# Side-chain swaps in a nanobody against a DUF1330 protein

The target is a small DUF1330 domain-containing protein from Pseudomonadota. The site takes in a helical stretch, the neighboring beta strands and a short loop leading from strand into helix.

Target sequence: MTAYIIVGLTPKDAEKLQQYGARVASTLAKYSGEVLVKGSVEQLHGKFEHKAQVILEFPSREDAYNWYHSEEYQALISTRDLGMDSQFQLIG

Starting nanobody: EVQLVESGGGVVQPGGSLRLSCAASGFIYIFDVMYWYRQAAGIERELIASIWSDGDARYVDSVKGRFTISRDNSENTMYLQMNSLRAEDTGLYYCAAGNGDNSGSFGDFRLYWGQGTLVTVSS

This is the structural model for those sequences.
């Protein structure tokens, strides 16, 4: 069944974030991951610590899990963390 | 075409002040986040401050207490008030802006850059 990775993010360094972003798309393709929605957060109720969210959609929980833990994606984490503060959650 | 244009740079004595502006042209909506970077000669550009459309502002330690970032969403303009300037603040100051454009892939963190305005702090 379809699964999702929910990313909350707050940009720190726009150039590092662009470097991360230029490479992340190719890591998703093997696992059929796609952006469902991304954008700035407008807070309707409650607290959320980040300024933006991205929701990624995968055909299965296994595809989502394997993408995040793939060597290709994991290699990008150092650049990711220079570019943004973030949280990643798997649902589905 | 969207362009960011910086202004307000110049030559100033140590301890002096300058106010930089960054105005968008050709743009029709409010940027989610805007940034100031600076580049000293021979060094990569460094982020110094950022401000979100809700006014939430963040600074690197080297400028905290001396620089104030602000924005006017109705004018689509960002400002950097620089006080207590030091020689090490000399450099080319760039504005940058980004938005949550829903048209791209996960990796599409579209970022617009200005051409820069020169700040020289010298006695």
């Amino acid at each position: 069944m379809t699964a999702y990775i929910i990313v909350g993010l707050t940009p720190k360094d726009a150039e590092k974030l662009q470097q991360y972003g230029a490479r992340v798309a190719s890591t998703l393709a093997k696992y059929s991951g796609e952006v469902l929605v991304k954008g700035s957060v407008e807070q309707l109720h409650g607290k959320f610590e980040h300024k933006a969210q991205v929701i990624l959609e995968f055909p299965s929980r296994e595809d989502a899990y394997n993408w995040y833990h793939s060597e290709e994606y994991q290699a990008l984490i150092s650049t990711r963390d220079l570019g943004m503060d973030s949280q990643f959650q798997l649902i589905g | 075409e969207v362009q960011l244009v910086e202004s307000g740079g110049g030559v100033v004595q140590p301890g002096g002040s300058l106010r930089l502006s960054c105005a968008a042209s050709g743009f029709i909506y409010i940027f989610d986040v805007m940034y100031w970077y600076r580049q000293a000669a021979g060094i990569e550009r460094e982020l110094i401050a950022s401000i979100w459309s809700d006014g939430d502002a963040r600074y690197v330690d080297s400028v905290k207490g001396r620089f104030t970032i602000s924005r006017d969403n109705s004018e689509n303009t960002m400002y950097l008030q620089m006080n207590s300037l030091r020689a090490e603040d000399t450099g080319l100051y760039y504005c940058a802006a980004g938005n949550g454009d829903n048209s791209g892939s996960f990796g599409d963190f579209r970022l617009y850059w200005g051409q820069g305005t020169l700040v020289t702090v010298s006695s």

Every structure and binding effect described here is a model prediction, and none is an experimental measurement. Residues are numbered sequentially along each chain, with no antibody scheme applied.

In the starting complex, the nanobody's CDR3 sets F106 among target Y20, V24, L28, V54, L56 and W67. CDR2 faces target K51, CDR1 reaches target A14 and S40, and the framework covers target K12 through E15. Each variant makes one swap in the template, meaning the best design so far, and is compared with it.

## 1. D54L

D54L in CDR2 is predicted to destabilize the complex. The aspartate forms a salt bridge with target K51, which leucine cannot replace. The variant has no reliable modelled arrangement, so the missing charge pair is an inferred cause.

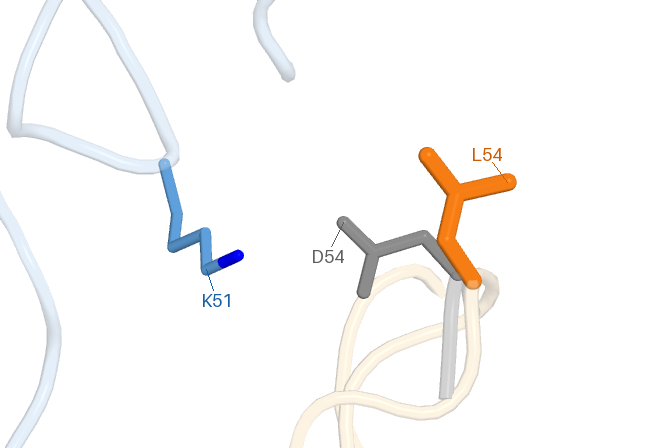
D54L laid onto the template's pose beside target K51, with the old side chain gray, the new one orange and the target residue blue. In every panel, a dashed line is a polar contact in that particular model; the text counts only contacts that most of the models share.

## 2. D54W

Tryptophan at the same position, D54W, is also predicted to destabilize the complex, and its placement is again uncertain. An aliphatic and an aromatic replacement both fall short, which suggests that the charge facing target K51 matters. The template keeps D54.

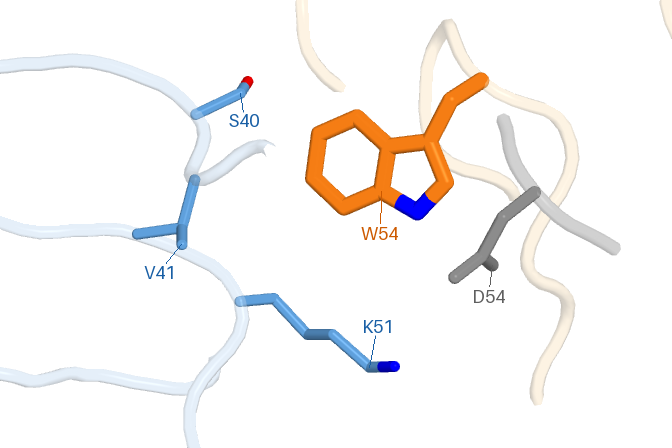
D54W with target S40, V41 and K51.

## 3. G107S

G107S in CDR3 leaves predicted stability about where it was. Glycine skims the target helix at G21, A22 and V24, and serine makes similarly light contact with G21, A22 and A25. A backbone hydrogen bond from binder D108 to target K38 disappears at no evident cost. The glycine stays.

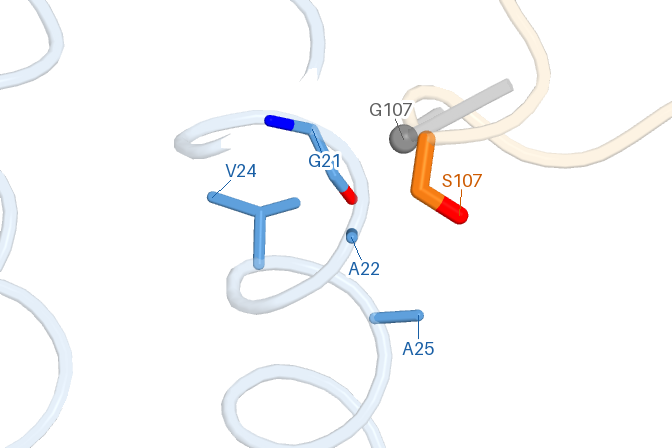
G107S beside target G21, A22, V24 and A25.

## 4. Y35L

With Y35L in CDR1, the complex is predicted to be about as stable as before. Either side chain rests against target A14, but the nanobody shifts. Binder D101 gains a salt bridge to target K38, while hydrogen bonds are lost from binder D32 to target S40 and from binder S105 and D108 to K38. These changes may offset each other, and the swap is not kept.

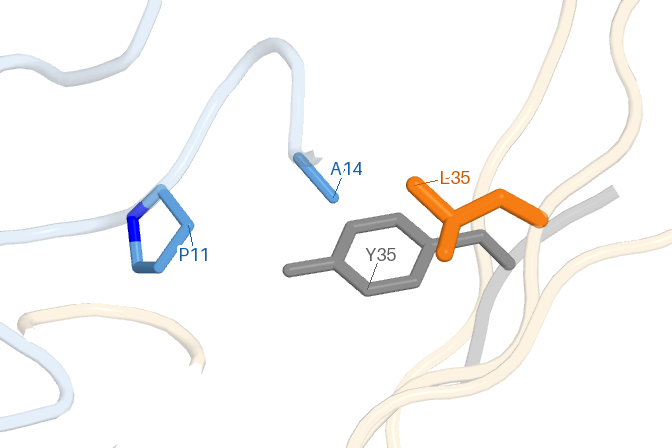
Y35L with target P11 and A14.

## 5. S105Q

The CDR3 swap S105Q has little predicted effect and is left behind. Both residues hydrogen-bond to target K38 through their own backbone, which probably explains why the side chain matters so little.

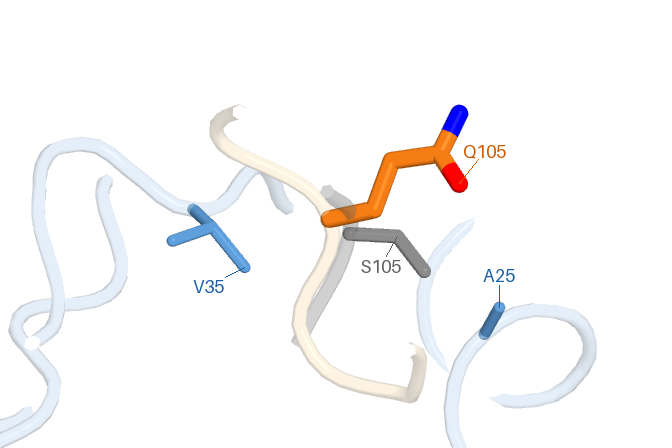
S105Q near target A25 and V35.

## 6. W52R

W52R in CDR2 is predicted to destabilize the complex. The tryptophan lies against target T10, P11 and K51, whereas the arginine variant cannot be placed with confidence. Arginine plausibly suffers from giving up the ring and bringing a positive charge close to that lysine.

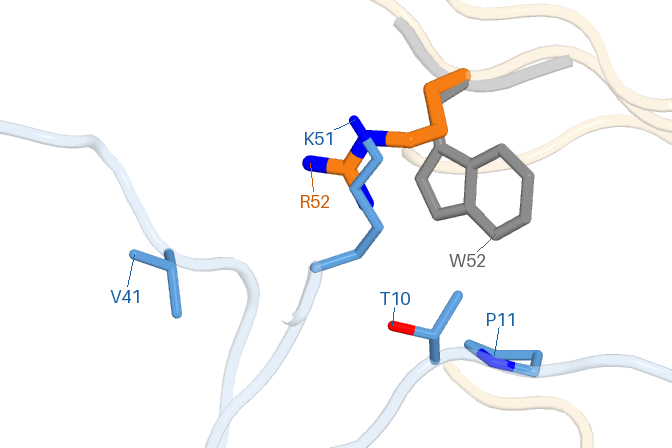
W52R laid onto the template's pose, with target T10, P11, V41 and K51.

## 7. L111V

L111V in CDR3 is predicted to stabilize the complex, and this variant becomes the template. Valine touches the same target helix residues as leucine, A14 and Q18. The shorter, beta-branched side chain may fit more comfortably, but the contacts do not explain the gain.

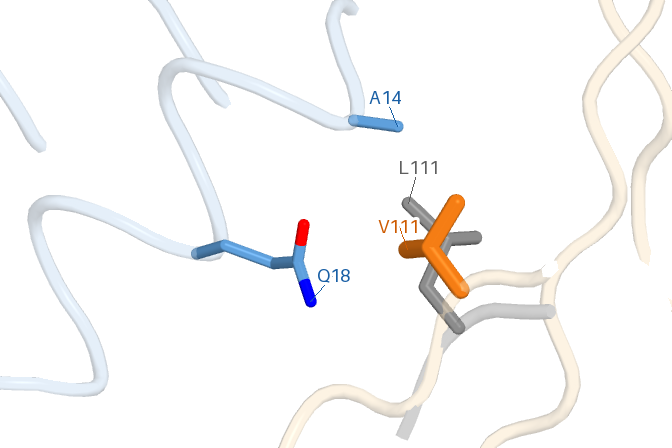
L111V beside target A14 and Q18.

## 8. F109L

Predicted stability holds roughly steady with F109L in CDR3. Phenylalanine covers target L17, Y20 and G21, while leucine meets L17 and Q18 and adds a backbone hydrogen bond to Q18. The pose moves, bringing binder F106 against target V7 and V35 but breaking the backbone bonds from binder S105 and D108 to target K38. It looks like an even trade, and F109 stays.

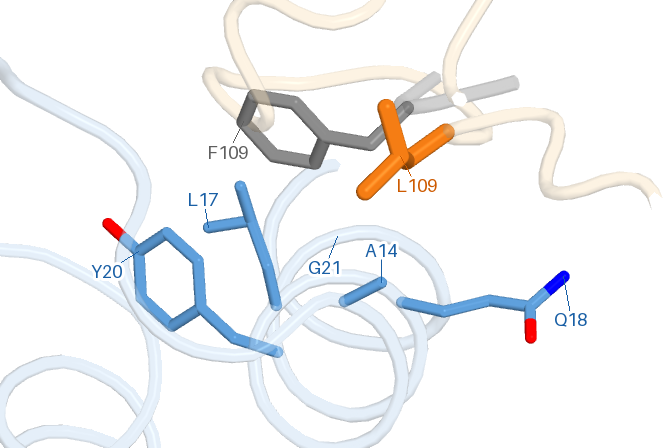
F109L with target A14, L17, Q18, Y20 and G21.

## 9. D32H

D32H in CDR1 is predicted to destabilize the complex severely. The aspartate hydrogen-bonds to S40 on a target strand, and with histidine no dependable pose emerges. The bulkier ring may be unable to reproduce that bond in the space available.

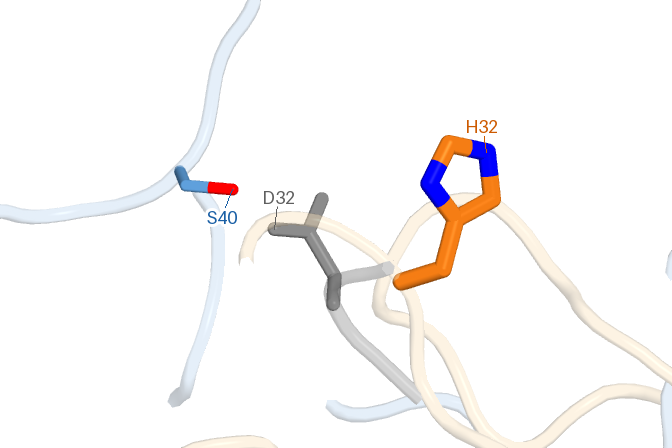
D32H laid onto the template's pose beside target S40.

## 10. D56E

D56E in CDR2 makes no appreciable difference to predicted stability and is not adopted. Glutamate loses the aspartate's close packing with target K51 but keeps the salt bridge, so charge seems to count for more than length here.

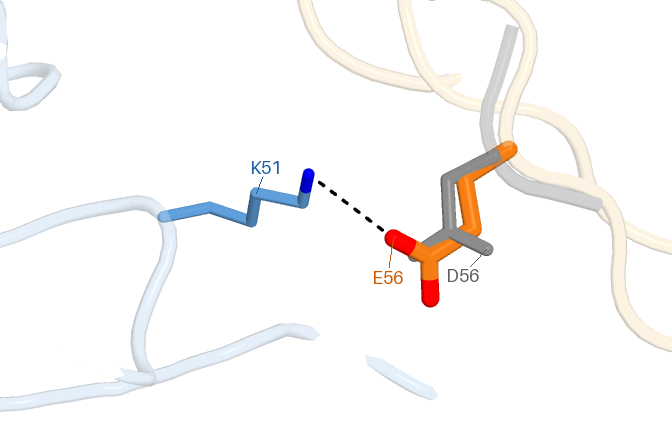
D56E with target K51.

## 11. G107K

A large destabilization of the complex is predicted for G107K. The glycine sits just off target G21, A22 and V24, and the lysine variant has no trustworthy placement. Since serine is tolerated, the likely problem is fitting a long, charged side chain so near the helix.

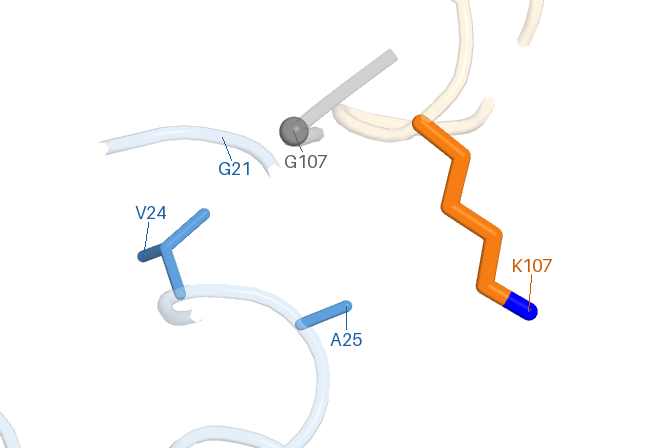
G107K laid onto the template's pose, with target G21, V24 and A25.

## 12. G100I

G100I in CDR3 is predicted to stabilize the complex greatly, and it joins L111V in the template. Glycine has no persistent contact with the target. Isoleucine nestles against target P11, K38, G39 and A52, and its main chain hydrogen-bonds to that of S40.

Nearby, binder N102 gains contact with target V37 and a main-chain bond with K38. Binder Y37 also settles against target D13, though W52 loses target T10. Isoleucine probably both fills an empty space and favors an extended backbone that can pair with the target strand.

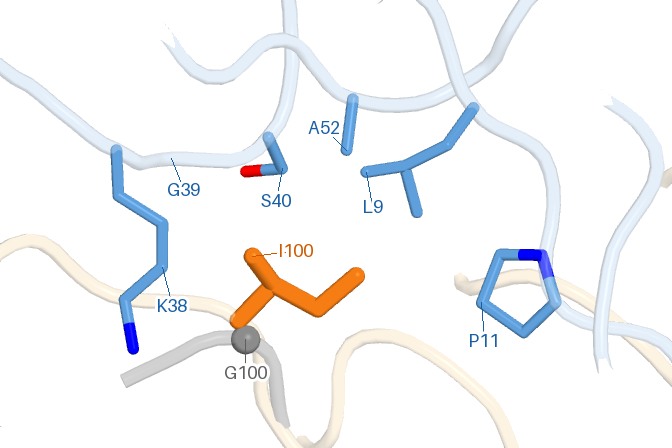
G100I among target L9, P11, K38, G39, S40 and A52.

## 13. W52Y

W52Y is predicted to stabilize the complex further and is carried forward. In this template, tryptophan contacts target P11 and K51. Tyrosine keeps both, reaches T10 and hydrogen-bonds to the P11 backbone, while binder V33 and Y35 gain contact with target P11 and D13, respectively. Taken with W52R, this suggests that the position suits an aromatic ring, especially a smaller one with a polar tip.

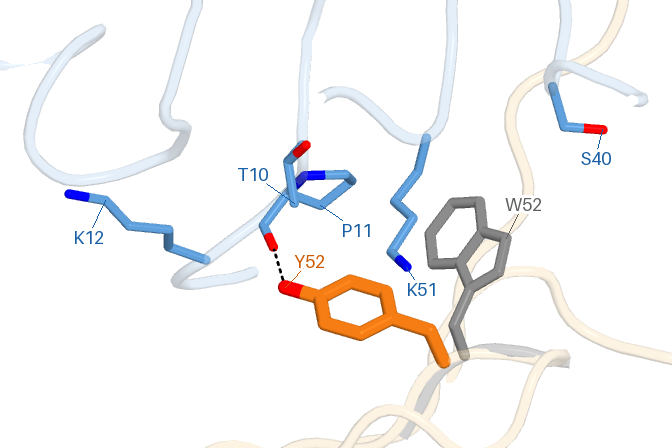
W52Y with target T10, P11, K12, S40 and K51.

## 14. D108W

For D108W in CDR3, the prediction is essentially unchanged stability. Aspartate only grazes target K38, whereas tryptophan lies against target Y20, G21, V24 and V54. However, the pose shifts, the framework loses some packing with target D13 and E15, and binder R58 approaches the like-charged target K51. Those costs may cancel the added hydrophobic contact, and the template keeps D108.

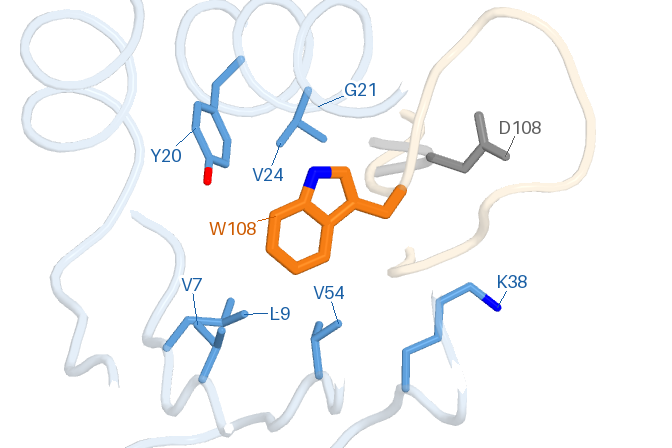
D108W with target V7, L9, Y20, G21, V24, K38 and V54.

## 15. F109V

F109V is predicted to destabilize the complex. Valine retains target L17 and gains a backbone bond to Q18, but gives up Y20 and G21. Binder I100 and D101 also lose contacts with target K38. Leucine gives up Y20 and G21 without penalty in an earlier template, so valine's smaller size or the disturbance around I100 may make the difference.

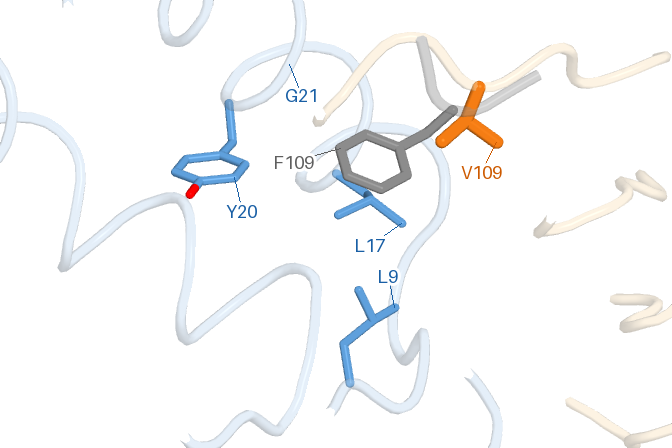
F109V beside target L9, L17, Y20 and G21.

## 16. Y35N

The complex is predicted to be strongly destabilized by Y35N. Tyrosine presses against target D13 and A14, while asparagine only brushes K12 through A14. CDR3 loses contacts with target P11, V37 and K38, and gains such as a salt bridge from binder R58 to target D85 do not compensate. Given the earlier tolerance of leucine, this position seems to need hydrophobic bulk.

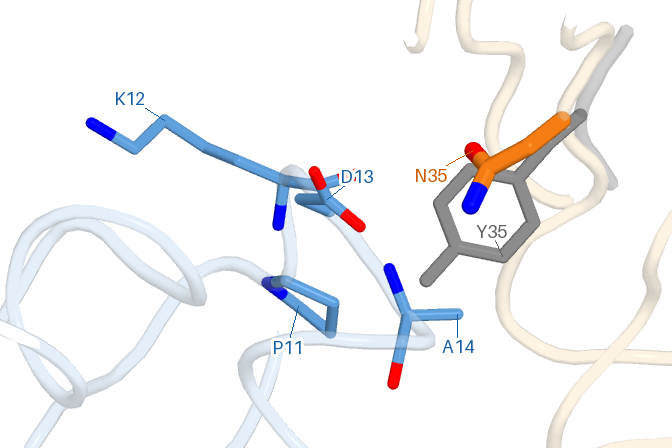
Y35N with target P11, K12, D13 and A14.

## 17. D101L

D101L in CDR3 is predicted to be about neutral and is not kept. Leucine hardly meets target K38, and the backbone bonds to that lysine from binder positions 101, 102 and 103 are lost. Binder F109 gains contact with target L9, but the contacts do not clearly explain why the losses cost so little.

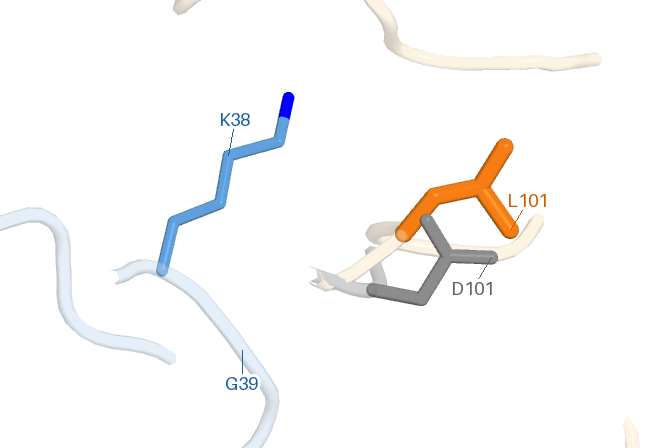
D101L beside target K38 and G39.

## 18. G104Q

G104Q in CDR3 is predicted neither to stabilize nor to destabilize the complex appreciably, so the template stands. Glycine has only a glancing contact with target K38, and glutamine finds no lasting partner. Backbone bonds to K38 are lost from binder D101 and S103 and gained from F106, suggesting that the loop can hold this lysine in several ways.

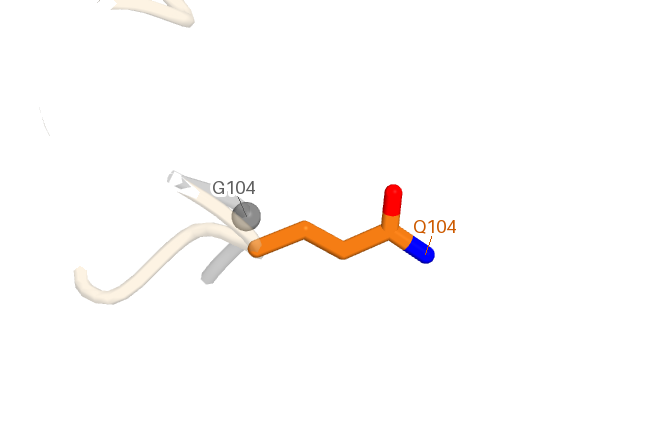
G104Q, with no target residue near enough to be drawn.

## The final design and what the target wants

The best design combines L111V + G100I + W52Y. It is predicted to form a much more stable complex than the starting nanobody, and its interface is modelled with confidence.

Final nanobody: EVQLVESGGGVVQPGGSLRLSCAASGFIYIFDVMYWYRQAAGIERELIASIYSDGDARYVDSVKGRFTISRDNSENTMYLQMNSLRAEDTGLYYCAAGNIDNSGSFGDFRVYWGQGTLVTVSS

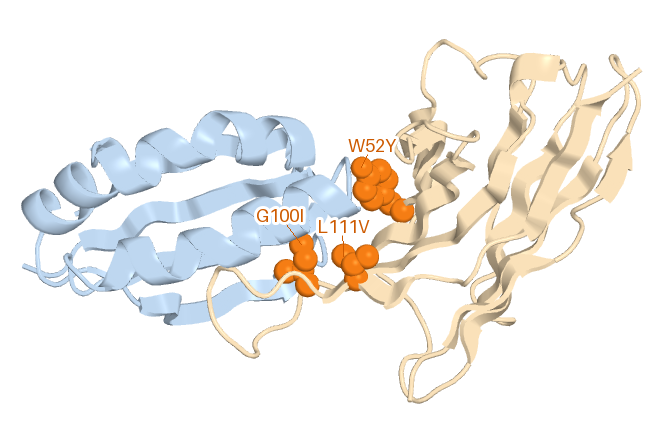
The whole final complex, with the target pale blue, the binder pale orange and the side chains that differ from the start as orange spheres.

Along the target strands, the predictions favor a branched hydrophobic residue at binder position 100, where isoleucine meets target L9, P11 and A52 and pairs its backbone with S40. They also favor tyrosine at binder 52 against target P11, aspartate at 32 for target S40, and acidic residues at 54 and 56 for target K51.

On the helical side, they favor compact valine at binder 111 and substantial hydrophobic side chains at 35 and 109. Binder F106 sits in the hydrophobic patch between helix and strands, and framework Y37, R45, L47 and W113 cover target D13 through E15, although no variant tests these positions.

The predictions argue against removing the acid at binder 32 or 54, placing a long cationic side chain at 52 or 107, and shrinking 35 to asparagine or 109 to valine. The swaps tried at binder 101, 104, 105 and 108 bring no predicted benefit, even when they add contact with the target.